# Reading a minibinder interface, one side chain at a time

The target is a bacterial antibiotic biosynthesis monooxygenase.

Target sequence: MTDNQKSPRYAVIFRSRRTPDKAGYAEMATRMEEQARQQPGFLELTSFRAPDGTGVTISYWDSLEAIRAWKQHPEHITAQQLGKDKWYAHYTVEIAKIESGYHFPSPADPGR

Starting minibinder: MKELEILRRARRKIISLAREAAKHPKGSKEYITLKYKIIMLMFDYISDVKEYGRDKRRVIELLRILSRYLSPFDIEMLLDYFERQFQ

Structure prediction before any mutation:
Amino acid sequence: MTDNQKSPRYAVIFRSRRTPDKAGYAEMATRMEEQARQQPGFLELTSFRAPDGTGVTISYWDSLEAIRAWKQHPEHITAQQLGKDKWYAHYTVEIAKIESGYHFPSPADPGR
Amino acid sequence: MKELEILRRARRKIISLAREAAKHPKGSKEYITLKYKIIMLMFDYISDVKEYGRDKRRVIELLRILSRYLSPFDIEMLLDYFERQFQ
């Protein structure tokens, strides 16, 4: 059992299609990202959006409890309701436990 | 004029929702539900005032009213959108 001592990592995979309505989205999205980064158990976040409004945000957390707490945060609930009624045509949320991974370049060889 | 009537109706609805929200403790489910509607309508109101070429002071006046009902967090977010629209 080698290299299995790291804490588990979880991913929240948010896939969406935007509506044409952009009013307030950038402001709310910026504030939600800032608040998520301050949550206990938050690790990192990556986000992509195509010109046709298709997009993905993947956030990484150290526990399911952290994910649940963020989901129940009052400002996040407000943002979710606005998303449903204004900004997203449809979306899917999936929660995954990361079993393994690697990074290029390797941490043992960072000068590459 | 149809555009002015749209703005007047939106303003009345926003204020009505704010007064209804004030009946509930902040953080309650009822308050949160009403708050998101207020914020949604305010984003649309700001956009409509700009699109119709109307005086931006309409937005500032309504935000001052809302400052009694919404948190500084909410007001700052709406102000950021307002400033981006009316630079």

All structures and outcomes here are computed, with effects judged by an interface score instead of an experiment.

## Binder helices 2 and 4

Q: With the starting design as the reference, what happens on changing binder methionine 77 to lysine?

A: The candidate is far inferior by the score. Met77, on helix 4, rests against the target's Glu27, Met28 and Arg31. Lysine keeps only Arg31 of these and forms a salt bridge with target Glu34, while binder Asp74 replaces Asp80 as Arg31's charged partner. The new bridge apparently cannot make up for the lost nonpolar packing.

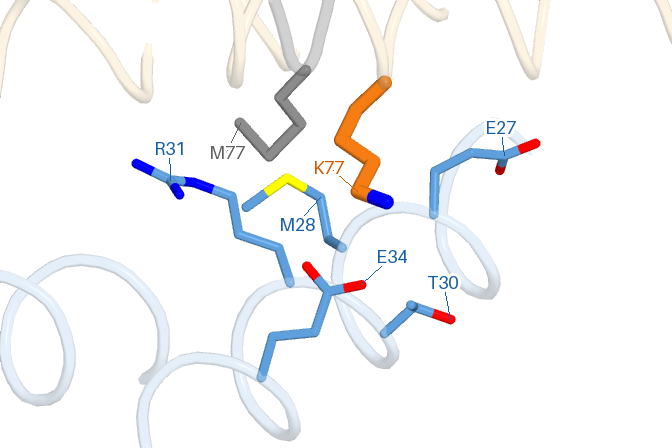
Methionine 77 to lysine, with the old side chain gray, the new one orange, and target residues including Glu27, Met28, Arg31 and Glu34 blue. Each close-up shows one of several predicted models, with close polar atoms joined by dashes; the text follows the consensus of the predictions, so the two can differ.

Q: How does binder tyrosine 81 to serine fare?

A: By the score, it is far inferior. One turn along from Met77, the tyrosine covers the target's Ala23, Gly24 and Glu27. Serine reaches only Glu27, which probably leaves the two small loop residues less well covered.

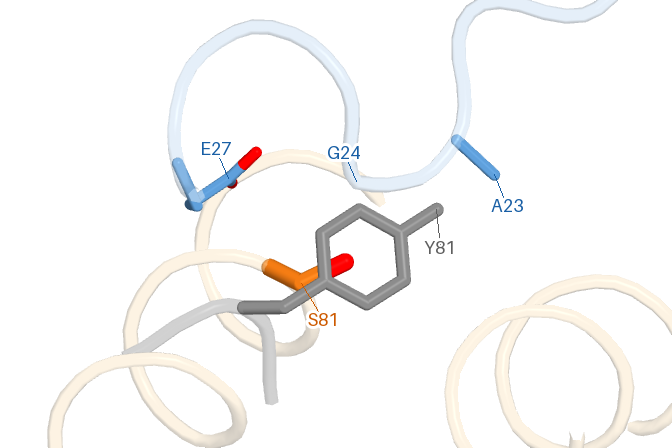
Tyrosine 81 to serine, beside target Ala23, Gly24 and Glu27.

Q: On binder helix 2, what about aspartate 44 to glutamine?

A: This substitution is inferior by the score. Asp44 forms a salt bridge with target Lys86 but lies near the like-charged target Asp21. Neutral glutamine removes that repulsion and hydrogen-bonds to Lys86. The bridge may be worth more than the repulsion costs, although contacts also shift elsewhere, including around target Arg31.

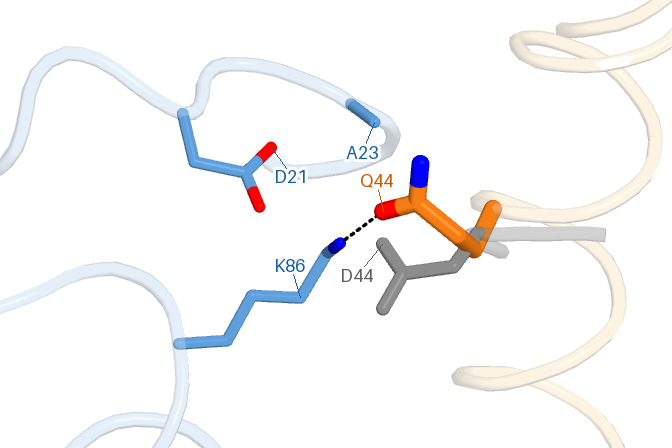
Aspartate 44 to glutamine, with target Asp21, Ala23 and Lys86.

Q: What follows from changing binder phenylalanine 43 to asparagine?

A: The result is far inferior by the score. Phe43, on helix 2, nestles against the target's Ala23, Gly24 and Trp87. With asparagine, the binder cannot be placed reliably, plausibly because a small polar amide is a poor partner for this largely nonpolar patch.

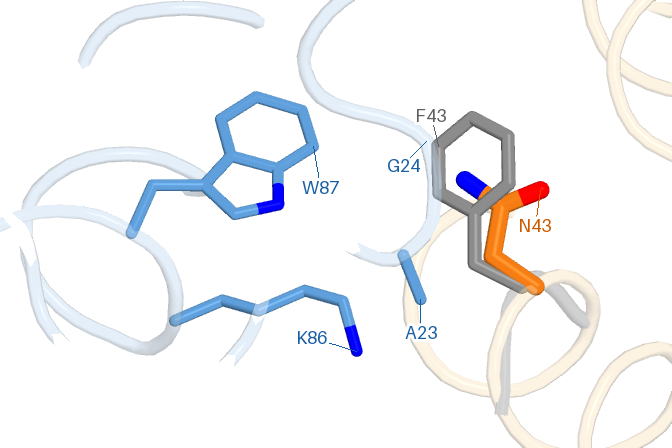
Phenylalanine 43 to asparagine, overlaid on the reference pose near target Ala23, Gly24 and Trp87.

Q: Back on helix 4, how does binder aspartate 80 to tyrosine compare?

A: It is far inferior to the reference by the score. Asp80 makes a salt bridge with target Arg31, and tyrosine replaces its charge with a bulky ring. The predicted complex is too uncertain for contacts to explain the drop.

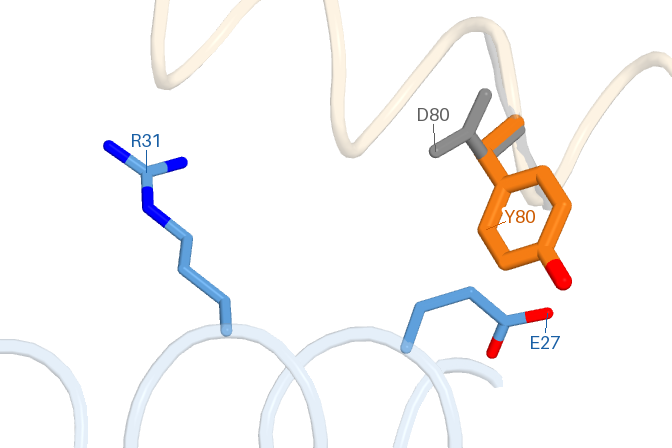
Aspartate 80 to tyrosine, next to target Glu27 and Arg31.

Q: And binder methionine 77 to histidine?

A: By the score, this candidate is far inferior. No dependable binding arrangement emerges. A rigid, polar ring may be unable to follow the target surface along Glu27, Met28 and Arg31 as flexible methionine does.

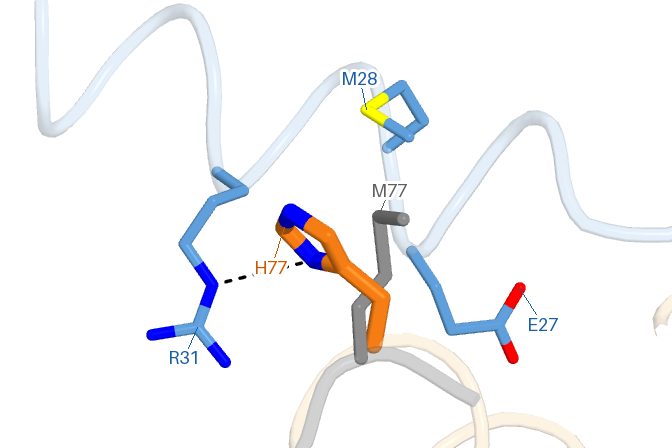
Methionine 77 to histidine, among target Glu27, Met28 and Arg31.

## The face of binder helix 2

Q: What is the effect of binder phenylalanine 43 to arginine?

A: Arginine proves far inferior by the score. The binder's position becomes uncertain, so its new contacts are unknown. Arginine has plenty of bulk, but its charged tip presumably suits the patch at target Trp87 less well than a nonpolar ring.

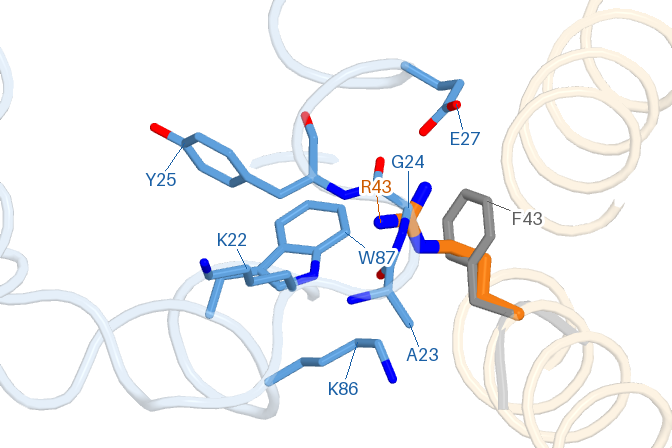
Phenylalanine 43 to arginine, overlaid on the reference pose with target Lys22 through Tyr25, Glu27, Lys86 and Trp87.

Q: What about binder phenylalanine 43 to alanine?

A: This too is far inferior by the score. Again there is no trustworthy model of the complex. Alanine is nonpolar, but a methyl group is probably too small to span the space between the target's Ala23 and Trp87.

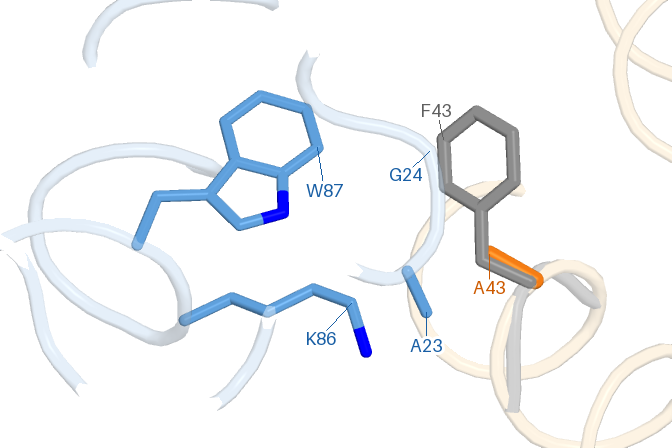
Phenylalanine 43 to alanine, overlaid on the reference pose beside target Ala23, Gly24 and Trp87.

Q: Where does binder tyrosine 36 to histidine rank?

A: It ranks as far inferior by the score, so the starting design remains the reference. Tyr36 leans on the target's Thr78 and Leu82. Histidine keeps Leu82, trades Thr78 for Gln81 and hydrogen-bonds to target Asp85. The added bond seems a poor exchange for the larger ring's packing.

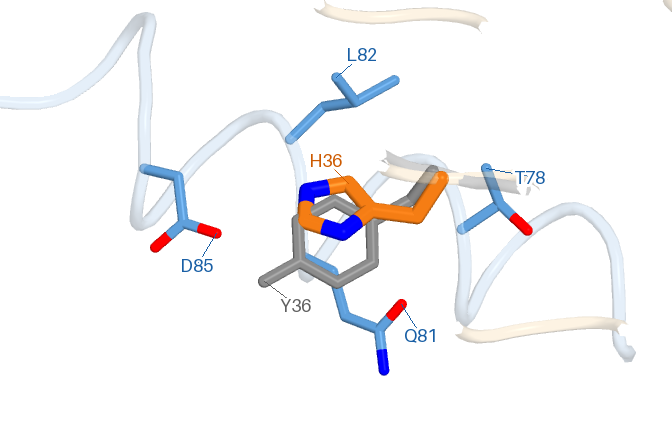
Tyrosine 36 to histidine, with target Thr78, Gln81, Leu82 and Asp85.

## Around target Arg31

Q: What happens with binder phenylalanine 73 to glutamate?

A: The candidate is superior by the score and becomes the reference, so Glu73 is carried forward. Phe73, on helix 4, lies against target Arg31, whereas Glu73 makes a backbone hydrogen bond with it. An acidic residue plausibly suits this positive neighbourhood too.

The interface also adjusts more widely. Binder Tyr36 leaves target Leu82 and hydrogen-bonds to Arg31, and binder Ile32 gains contact with target Glu75. Meanwhile, binder Asp80 loses its bridge to Arg31, and binder Lys35 ends up near that like charge. The gain may reflect this whole rearrangement.

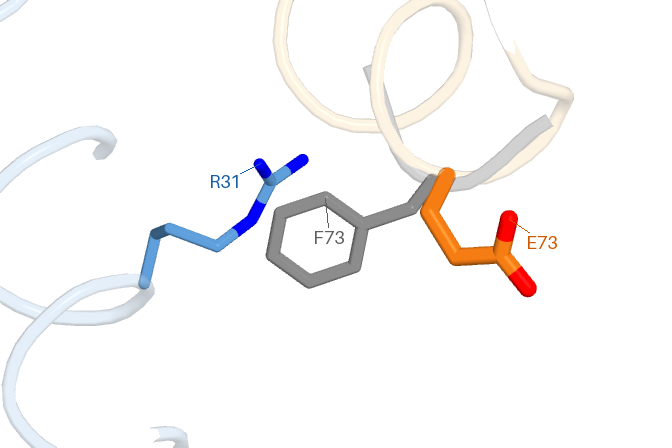
Phenylalanine 73 to glutamate at target Arg31, with the old binder overlaid on the new pose.

Q: How does binder methionine 77 to glutamate fare?

A: Against the new reference, it is far inferior by the score. The prediction no longer settles on a reliable complex. Glutamate would put a negative charge near target Glu27 and give up methionine's nonpolar fit against target Met28, either of which could be costly.

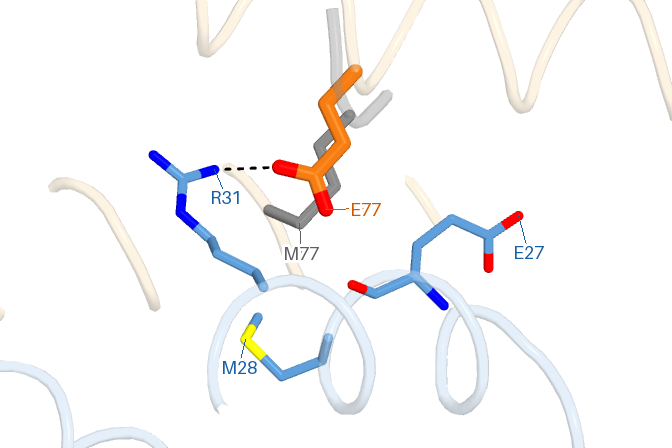
Methionine 77 to glutamate, facing target Glu27, Met28 and Arg31.

## Between the target's Ala23 and Trp87

Q: What comes of binder phenylalanine 43 to tyrosine?

A: By the score, tyrosine is far inferior. In the current reference, Phe43 meets target Glu27 as well as Ala23, Gly24 and Trp87. Tyrosine retains all but Glu27. That modest difference hardly explains so large a drop, though the hydroxyl may be difficult to accommodate.

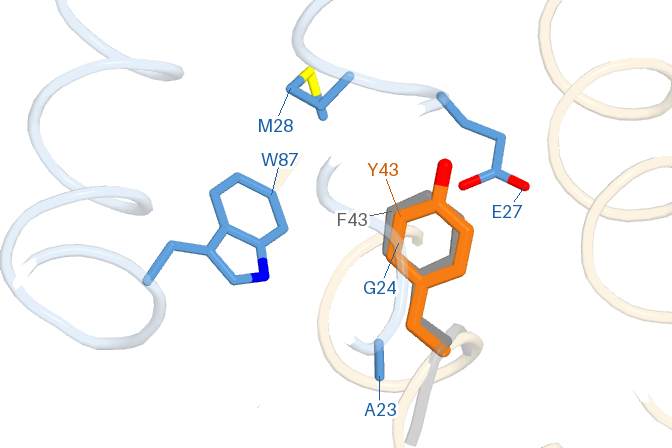
Phenylalanine 43 to tyrosine, among target Ala23, Gly24, Glu27 and Trp87.

Q: And binder phenylalanine 43 to histidine?

A: The substitution is far inferior by the score. It leaves the binder's placement in doubt. Histidine is aromatic but smaller and more polar, which suggests that a flat ring alone is not enough here.

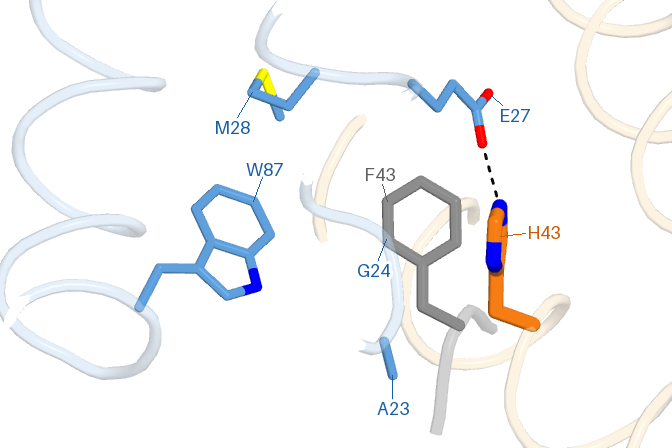
Phenylalanine 43 to histidine, near target Ala23, Gly24, Glu27 and Trp87.

Q: How does binder phenylalanine 43 to glutamine compare?

A: This candidate comes out far inferior by the score. Glutamine only grazes the target's Gly24 and Glu27 and no longer reaches Ala23 or Trp87. Along the helix, binder Ile32 loses target Thr78, and binder Tyr36 replaces Lys37 against target Leu82. The phenyl ring may therefore help seat the whole helix.

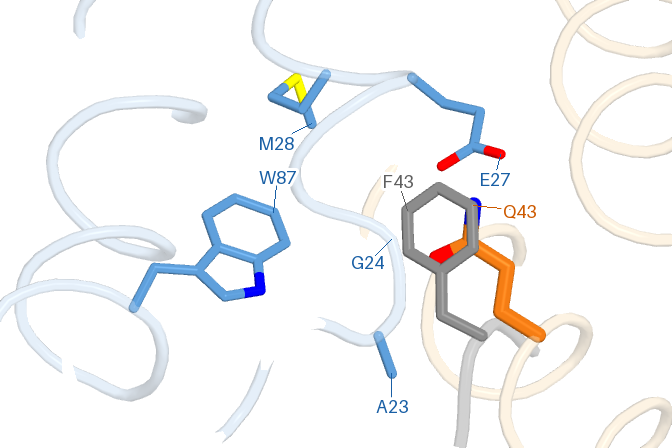
Phenylalanine 43 to glutamine, with target Ala23, Gly24, Glu27 and Trp87.

## Around target Thr78

Q: What does binder threonine 33 to isoleucine do?

A: It is superior by the score, and Ile33 joins Glu73 in the reference. Both the old and new side chains, on helix 2, merely brush the target's Thr78 and Leu82, so the contacts do not explain the gain. Isoleucine's greater hydrophobicity or better tolerance of a helix might contribute.

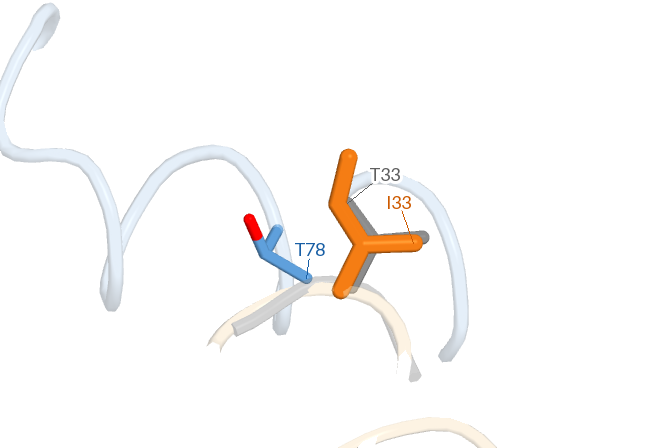
Threonine 33 to isoleucine, beside target Thr78.

Q: What about binder tyrosine 36 to leucine?

A: Leucine is inferior by the score and is not kept. In this reference, Tyr36 fits against the target's Met28, Glu75, Thr78 and Ala79 and hydrogen-bonds to Arg31 and Glu75. Leucine keeps Met28, Thr78 and Ala79 but makes neither bond, and binder Glu73 also loses its bond with Arg31. Tyrosine's advantage probably lies in combining a large ring with a polar tip.

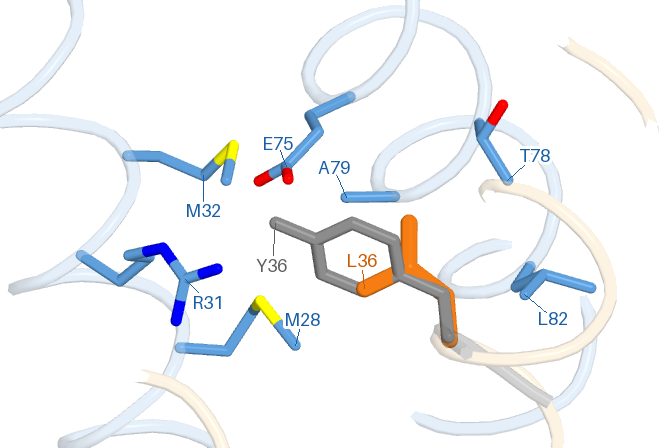
Tyrosine 36 to leucine, surrounded by target Met28, Arg31, Glu75, Thr78 and Ala79.

## The whole interface

The best design combines phenylalanine 73 to glutamate with threonine 33 to isoleucine. It is far superior to the start by the score, and its interface is predicted with confidence.

Final minibinder: MKELEILRRARRKIISLAREAAKHPKGSKEYIILKYKIIMLMFDYISDVKEYGRDKRRVIELLRILSRYLSPEDIEMLLDYFERQFQ

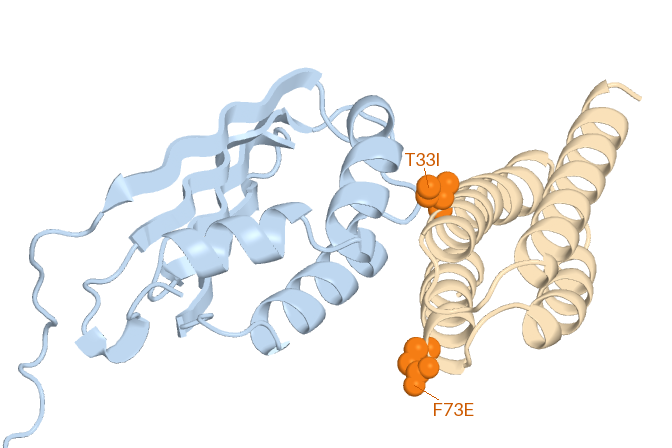
The final complex, with the target pale blue, the binder pale orange, and the substituted Ile33 and Glu73 as orange spheres.

What does this target want from a binder? The predictions favor a core of large, mostly nonpolar side chains: Phe43 against target Ala23, Gly24 and Trp87, Met77 against target Met28 and its neighbours, and Tyr81 over the target loop. Binder Tyr36 adds both packing and hydrogen bonds, and isoleucine is preferred to threonine at peripheral position 33.

Around that core, they favor complementary charges. Binder Glu73 and Asp74 sit by target Arg31, while binder Asp44, Lys35 and Arg84 pair with target Lys86, Glu75 and Glu27, respectively.

The predictions argue against charged or polar replacements for binder Met77, shrinking Tyr36 or Tyr81, and neutralizing Asp44. They disfavor tyrosine at position 80, even though the best design lacks the Asp80 salt bridge. At position 43, every alternative tried is far inferior by the score, even one that adds only a hydroxyl.